# A nanobody against a Rhodanobacteraceae globin

Target, a globin from Rhodanobacteraceae: MNLSPQDKELLRRIDEVLHYRWDPIGVAGVPQASDEYESYVPQVFQLLKGTVDGKDVADYLNWLGTEHIGMGSDPSRDAEVVEALLRWRNHLLE

Starting binder, a nanobody (VHH): QVQLVETGGGLVQAGGSLRLSCAASGNTFGISIMGWYRQAPGKQRELVAAIFTSGNAFYADSVQGRFTISRDNAKNAVYLQMNSLTPEDTAVYFCNAFRPARTGYERAQSYWGQGTQVTVSS

In silico complex, binder last:
């Protein structure tokens, strides 16, 4: 399936937000770890496009931090990340 | 405390189907993601499928198109329809329920069932 230019931009912004704002491992600014969260980007994209209030995205981030990464969870940071992601979606996909 | 009870496992011929069910009871408030993991002998437990309260679902690549997860929020139950089974699907299947952490209060919590055996014979 071909992605629109706006979808491609949103995917890049999701990756950026996960890396620099979410970053539960703490690898922002480490060039060797720039792809640390890339595998999560497609699912975040799907959830973000389908959500009204971001709840599924927040729950997914909490689940990843707890069950897959093992660093625990930070619901306040997850909420701030989701707000940033919703702003990008709304800006890019109107 | 949350208790998960799985049903529906058993022996089936390759190409056949099974339907797994899991019901959660106890203090189920705040459970958001439910799903199924499986573990074959000598292997690590792996995610099979998960579903959010919204009905959004995702699947491991190995089961995509063959398995369908569904959920009844009123009953706190999750179901896994498994079609086109192969011997490589043989495993103990575990129901899982996840309560996300909430600001100011609880840690995130995972709850697990005891597992149900699925055996696919050739």
């Amino acid at each position: 399936m071909n992605l629109s230019p706006q979808d491609k931009e949103l995917l890049r912004r999701i990756d950026e937000v996960l890396h620099y704002r979410w970053d539960p491992i703490g690898v922002a600014g480490v060039p060797q770890a720039s792809d640390e969260y890339e595998s999560y980007v497609p699912q975040v994209f799907q959830l973000l496009k389908g959500t009204v209030d971001g709840k599924d995205v927040a729950d997914y981030l909490n689940w990843l931090g707890t069950e897959h990464i093992g660093m625990g969870s930070d619901p306040s940071r997850d909420a701030e990340v989701v707000e940033a992601l919703l702003r990008w979606r709304n800006h890019l996909l109107e | 405390q949350v208790q998960l009870v799985e049903t529906g496992g058993g022996l089936v011929q390759a190409g056949g189907s099974l339907r797994l069910s899991c019901a959660a009871s106890g203090n189920t408030f705040g459970i958001s993601i439910m799903g199924w993991y499986r573990q074959a002998p000598g292997k690590q437990r792996e995610l099979v499928a998960a579903i959010f309260t919204s009905g959004n679902a995702f699947y491991a690549d190995s089961v995509q198109g063959r398995f369908t997860i569904s959920r009844d929020n009123a009953k706190n139950a999750v179901y896994l329809q498994m079609n086109s089974l192969t011997p490589e699907d043989t495993a103990v299947y575990f129901c899982n329920a996840f309560r996300p952490a909430r600001t100011g209060y609880e840690r995130a919590q995972s709850y697990w069932g005891q597992g149900t055996q699925v055996t696919v014979s050739s």

The site is mostly helical. On the target, L47, Y60 and W63 offer nonpolar surface, D56, D59 and E67 carry negative charge, and K55 is positive. The nanobody meets this face with its three CDR loops and one framework residue, numbered sequentially rather than by an antibody scheme.

None of these binders has been made or tested, so structures and outcomes alike are computed. Each variant carries two or three swaps in the binder and is compared with the template, the best design so far.

## The binder's loops on the helical face

Against the target, I33->L with F98->D makes for a far worse predicted binder. In the template, I33 rests on target D59 and W63, while F98 covers target N62, W63, T66 and E67. The variant has no reliable placement. Aspartate removes a broad ring and would put negative charge near E67, a plausible cause, though the reshaped side chain at 33 may also matter.

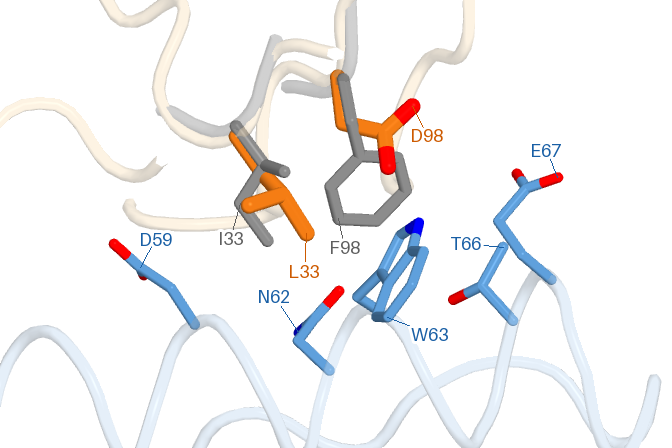
F98->D and I33->L on the template's pose near target W63 and E67, with old side chains gray, new ones orange and target residues blue. In every panel, a dashed line is a polar contact in that particular model; only those that persist from model to model count as bonds in the text.

With S32->D, F52->A and T53->M, the binder is expected to bind far less avidly, and its position becomes uncertain. S32 hydrogen-bonds to target D59, so an aspartate there would bring two acids together. Alanine cannot fill the space of F52 against target L47, D56 and Y60. T53 only grazes target K55, so it has little contact to lose.

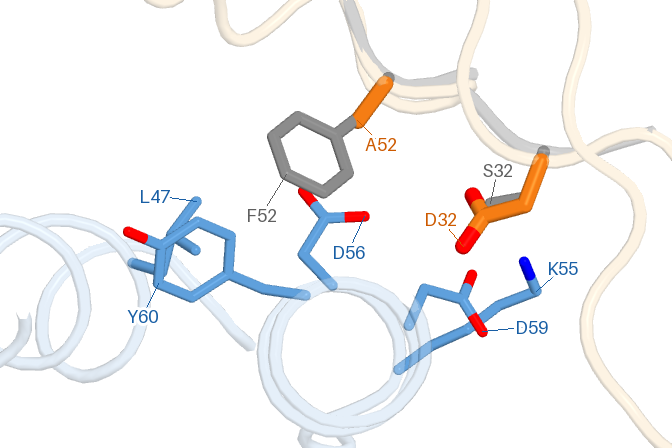
F52->A and S32->D on the template's pose, with target L47, D56, D59 and Y60.

The S54->N, F98->L variant is predicted to engage the target much less strongly than the template does. No dependable complex emerges. The longer asparagine may misplace the hydrogen bond from S54 to target D56, and leucine lacks the flat face that F98 lays on target W63 and its neighbors.

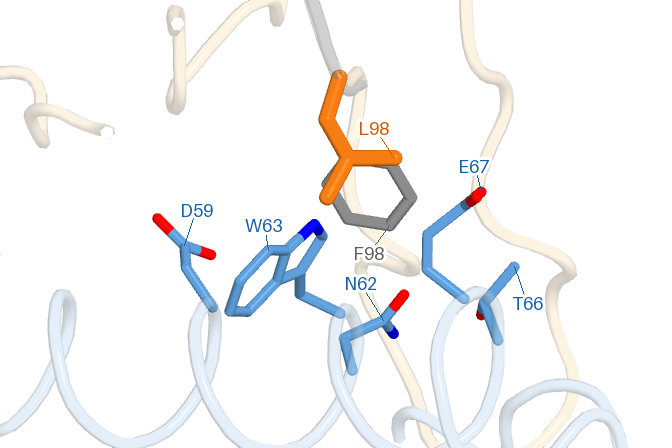
F98->L on the template's pose, with target N62, W63, T66 and E67.

P100->N with S110->P makes for a far worse binder in the model, with no settled pose. P100 lies against target D59 and N62, and S110 hydrogen-bonds to target E67. Proline at 110 cannot donate that bond, and moving a rigid residue from one part of CDR3 to another could reshape the loop.

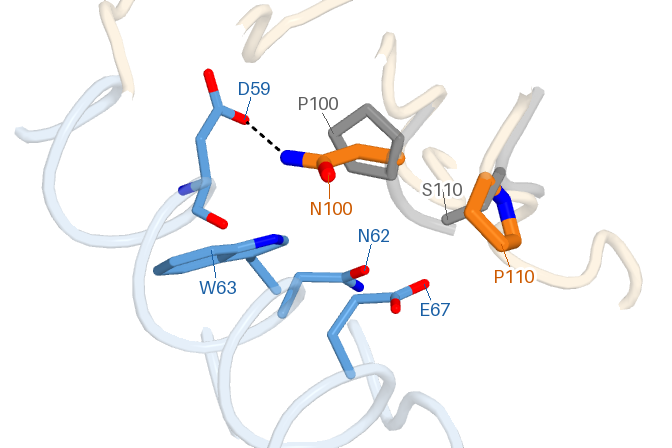
P100->N and S110->P, with target D59, N62, W63 and E67.

## CDR2 and the surface from K55 to W63

With F52->Y, S54->N and N56->S, the binder is expected to bind far less avidly. All three original residues touch target D56: F52 by packing, S54 and N56 by hydrogen bonds. N56 also leans on target L47. The variant cannot be placed with confidence, perhaps because hydrogen bonds depend on reach, and exchanging serine and asparagine alters both distances.

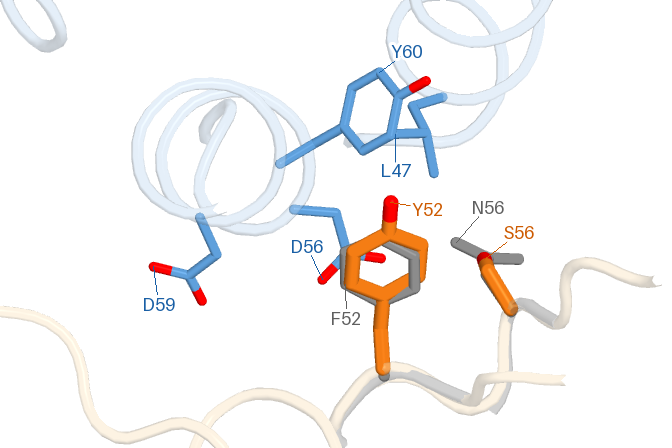
F52->Y and N56->S on the template's pose, with target L47, D56, D59 and Y60.

The F52->Y, F58->L, R102->L variant engages the target much less strongly in the prediction, again without a clear pose. It adds a hydroxyl at 52, removes the ring that meets target Q43, Y60 and W63, and gives up the salt bridge from R102 to target D59. Relieving R102's like-charge approach to target K55 does not appear to compensate.

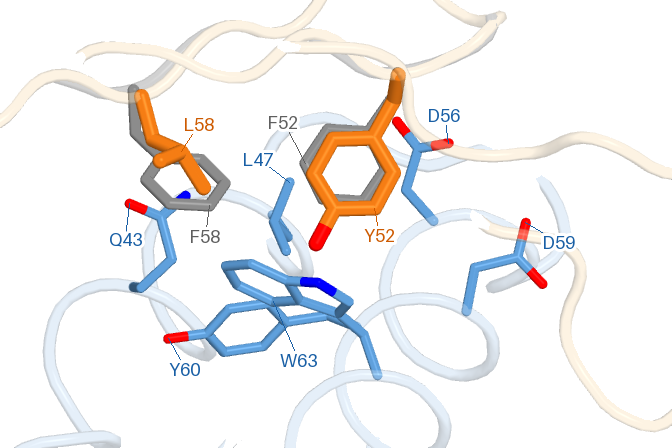
F52->Y and F58->L on the template's pose, with target Q43, L47, Y60 and W63.

Against the target, F58->M with T103->V makes for a better predicted binder. Flexible methionine keeps phenylalanine's contacts with target Q43, Y60 and W63, so a ring is not required here. Valine, shaped like threonine but nonpolar, packs against target P75 and S76, which T103 hardly reaches. That is the visible gain, although neither swap is tested alone. This variant becomes the template.

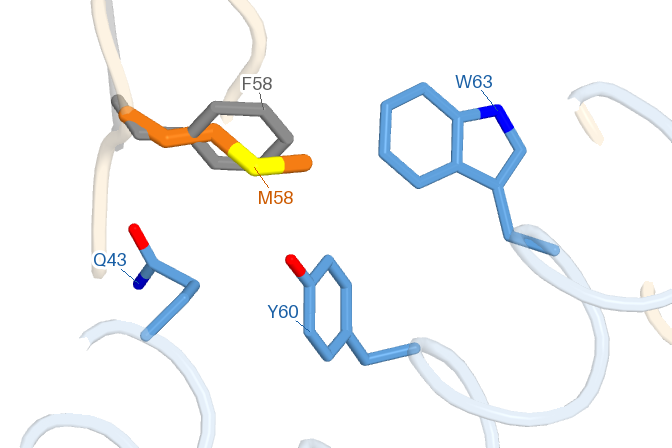
F58->M, with target Q43, Y60 and W63.

With F29->S and T53->E, the binder is predicted to bind more avidly. Position 29 has no lasting target contact before or after. T53 has none in this template either, but glutamate forms a salt bridge with target K55, the likelier source of the gain. Both swaps are carried forward.

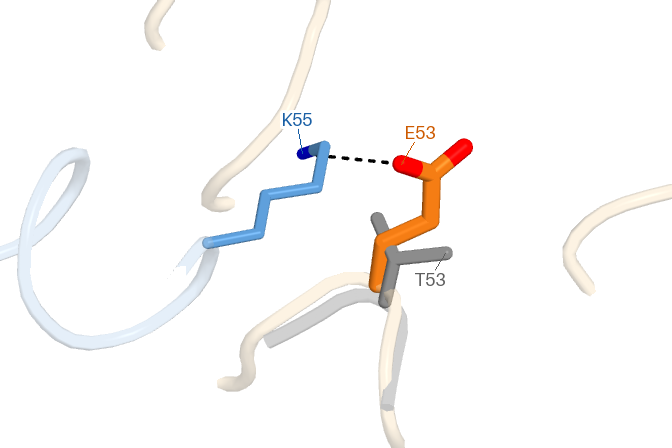
T53->E, with target K55.

The M58->L, A101->S, S110->D variant is modelled as engaging the target less strongly than the template. Leucine keeps target Q43 and Y60 but trades W63 for L47. S101 retains the backbone hydrogen bond to target N62 and adds bonds to N62 and S73, while losing alanine's packing on P75. D110 replaces a hydrogen bond to target E67 with a like-charge contact, which may help outweigh the new bonds.

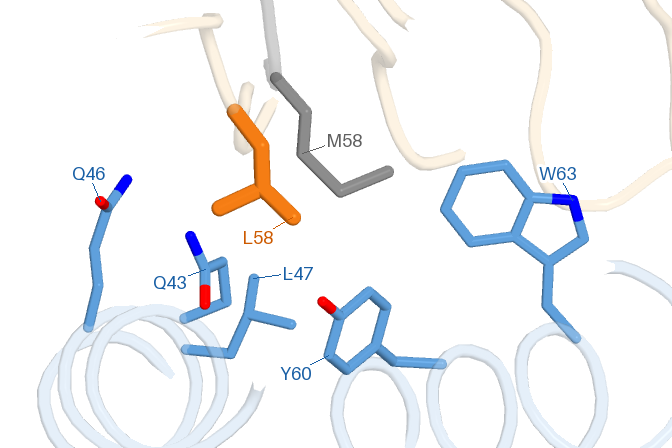
M58->L, with target Q43, L47, Y60 and W63.

F52->Y with S110->G makes for a far worse computed binder, with no trustworthy placement. Glycine removes the hydroxyl that bonds to target E67, and tyrosine's extra hydroxyl may not fit among target L47, D56 and Y60. All three variants carrying Y52 fare very poorly, but each has other swaps too.

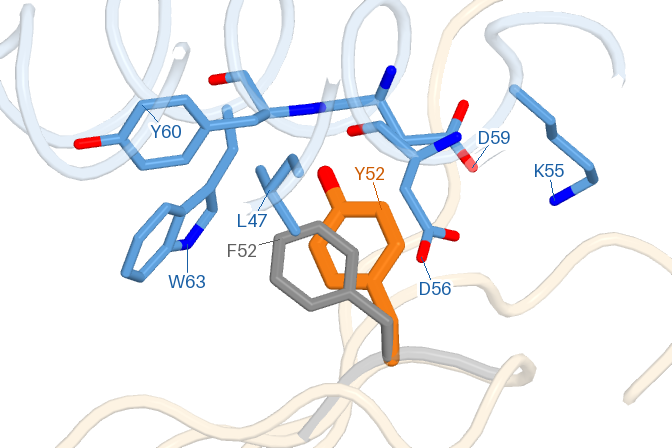
F52->Y on the template's pose, with target L47, D56 and Y60.

## CDR3 around N62 and E67

With F98->H, P100->T and A108->K, the binder is predicted to bind more avidly. Histidine keeps a flat ring against target W63, T66 and E67, and adds hydrogen bonds to N62 and E67. Threonine still packs on target N62 and now hydrogen-bonds to D59. K108 loses alanine's contact with target T66 and finds no steady partner.

Elsewhere, binder Q109 gains hydrogen bonds to target N62 and S73, V103 gains packing on S76, and S32 loses its bond to D59. The richer polar network probably explains the gain, and this variant becomes the template.

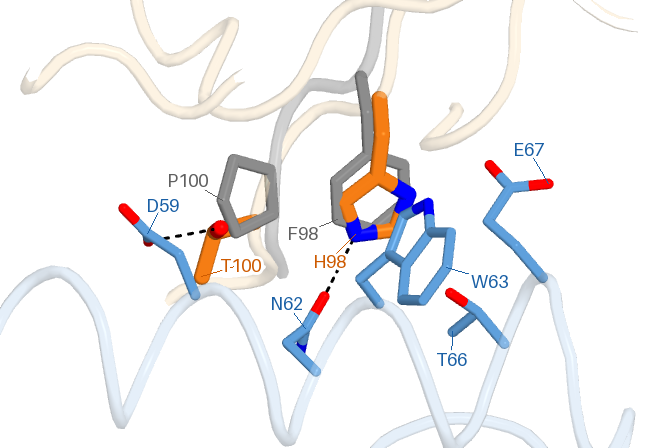
F98->H and P100->T, with target D59, N62, W63, T66 and E67.

The R99->N, A101->L, S110->T variant is expected to engage the target much less strongly. R99 only brushes target N62, and asparagine makes no stable contact. L101 loses both the backbone bond to target N62 and the packing on P75, suggesting that its bulk displaces the loop. T110 still bonds to target E67, but binder H98 loses its hold on E67, and V103 comes away from P75.

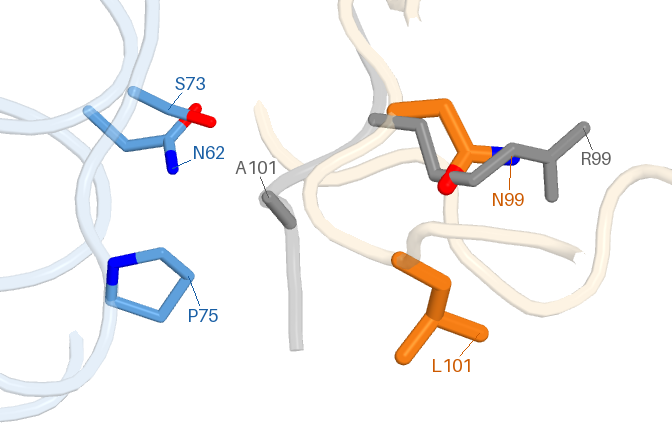
A101->L and R99->N, with target N62, S73 and P75.

Against the target, T100->P with V103->S makes for a worse predicted binder. The restored proline touches target N62 but cannot hydrogen-bond to D59, and serine loses valine's packing on target P75 and S76. The effects spread: binder A101 lets go of N62 and P75, and R102 comes close to the like charge of target K55. These CDR3 residues seem to position one another.

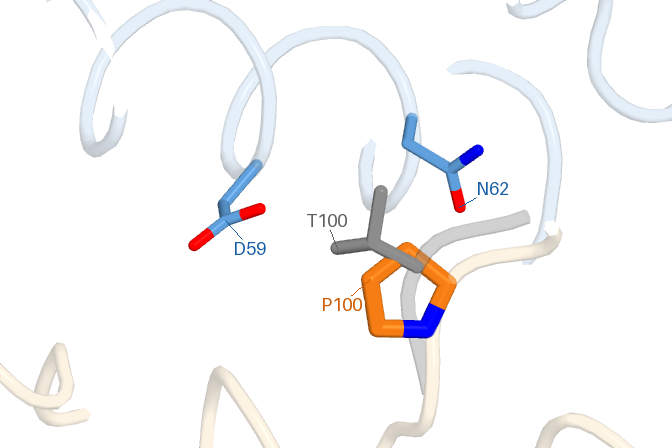
T100->P, with target D59 and N62.

## The contacts with D56 and D59

With S32->I, N56->Q and H98->R, the binder is computed to bind far less avidly, and no convincing pose is found. Isoleucine adds nonpolar bulk where S32 touches target D59, and glutamine lengthens the side chain that bonds to target D56. Arginine could complement target E67 in charge, but is unlikely to copy histidine's compact fit against N62, W63 and T66.

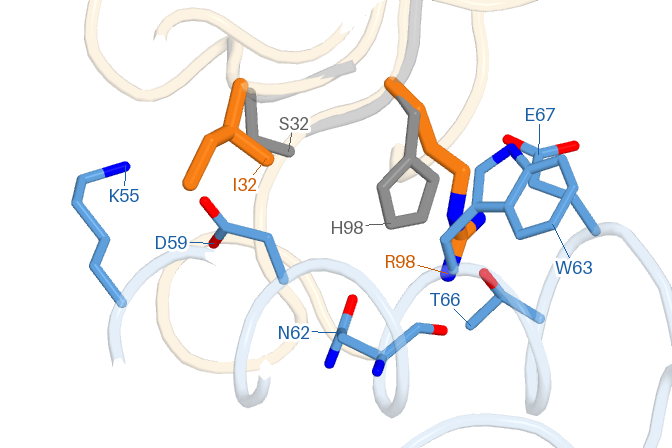
H98->R and S32->I on the template's pose, with target D59, N62, W63 and E67.

The S32->L, R102->S variant engages the target much less strongly in the model and cannot be reliably positioned. In this template R102 only skims target P75, so its contacts explain little. Suspicion falls on leucine crowding target D59, which would fit the results with the larger aspartate and isoleucine at 32.

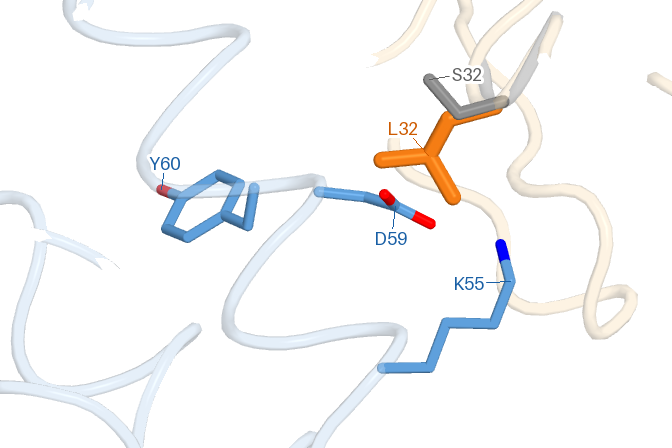
S32->L on the template's pose, with target K55, D59 and Y60.

S54->Y with V103->L makes for a far worse predicted binder, whose placement is unresolved. Tyrosine keeps a hydroxyl but holds it much farther from the backbone, probably too far to reproduce serine's bond to target D56. Leucine may also be too long for valine's place against target P75 and S76.

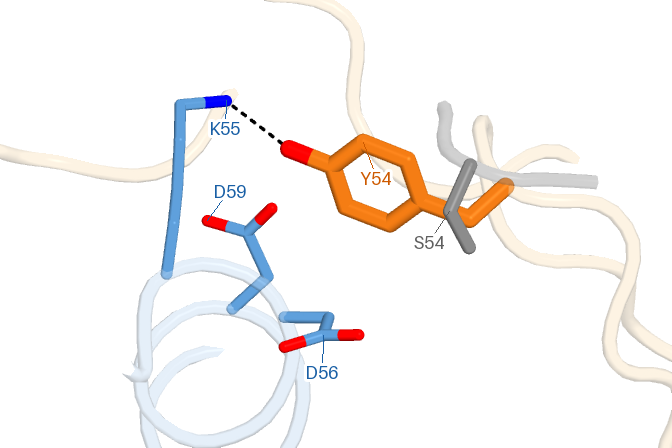
S54->Y, with target K55, D56 and D59.

With N56->R and S110->N, the binder is expected to bind less avidly. Arginine still packs on target L47, but loses the hydrogen bond to D56 and forms no salt bridge despite its opposite charge. N110 bonds to target T66 instead of E67. Binder W112 now touches E67, but H98 loses both its bond and its packing there, which likely adds to the cost.

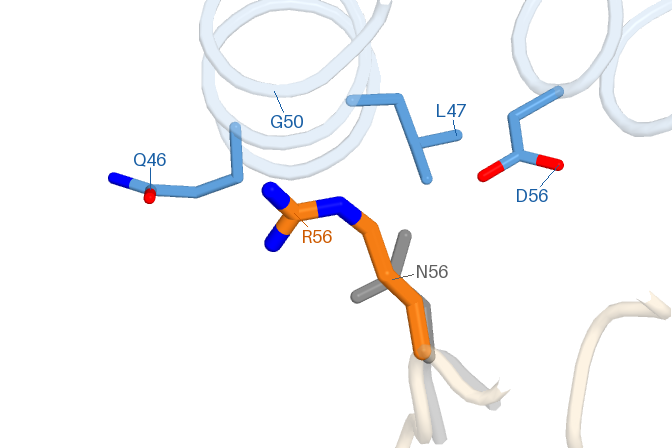
N56->R, with target L47 and D56.

## The whole interface

The best design carries F29->S, T53->E, F58->M, F98->H, P100->T, T103->V and A108->K. It is predicted to be far better than the start, with moderate confidence in its modelled interface.

Its sequence: QVQLVETGGGLVQAGGSLRLSCAASGNTSGISIMGWYRQAPGKQRELVAAIFESGNAMYADSVQGRFTISRDNAKNAVYLQMNSLTPEDTAVYFCNAHRTARVGYERKQSYWGQGTQVTVSS

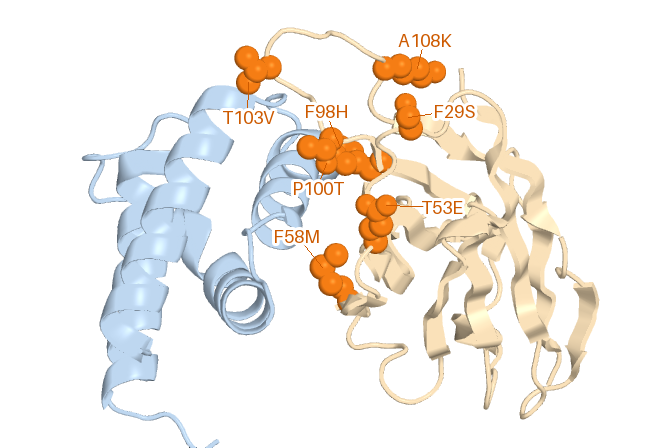
The final complex, with the target pale blue, the binder pale orange and side chains that differ from the start as orange spheres.

Because swaps come in groups, preferences at single positions are inferences. The predictions favor nonpolar cover over the target's L47, Y60 and W63, supplied by binder I33, framework L47, F52 and M58. Around it they favor polar groups of the right reach: E53 for target K55, S54 and N56 for D56, and T100 for D59.

In CDR3, they favor a ring that can hydrogen-bond at 98, with Q109 also bonding to target N62 and S110 to E67. Small nonpolar residues at 101 and 103 suit the surface around target P75.

They argue against extra bulk at binder positions 32, 54 and 101, against replacing F52 or S110, and against acids facing target D59 or E67. Above all, they favor side chains whose length and shape preserve the bonds to target D56, N62 and E67.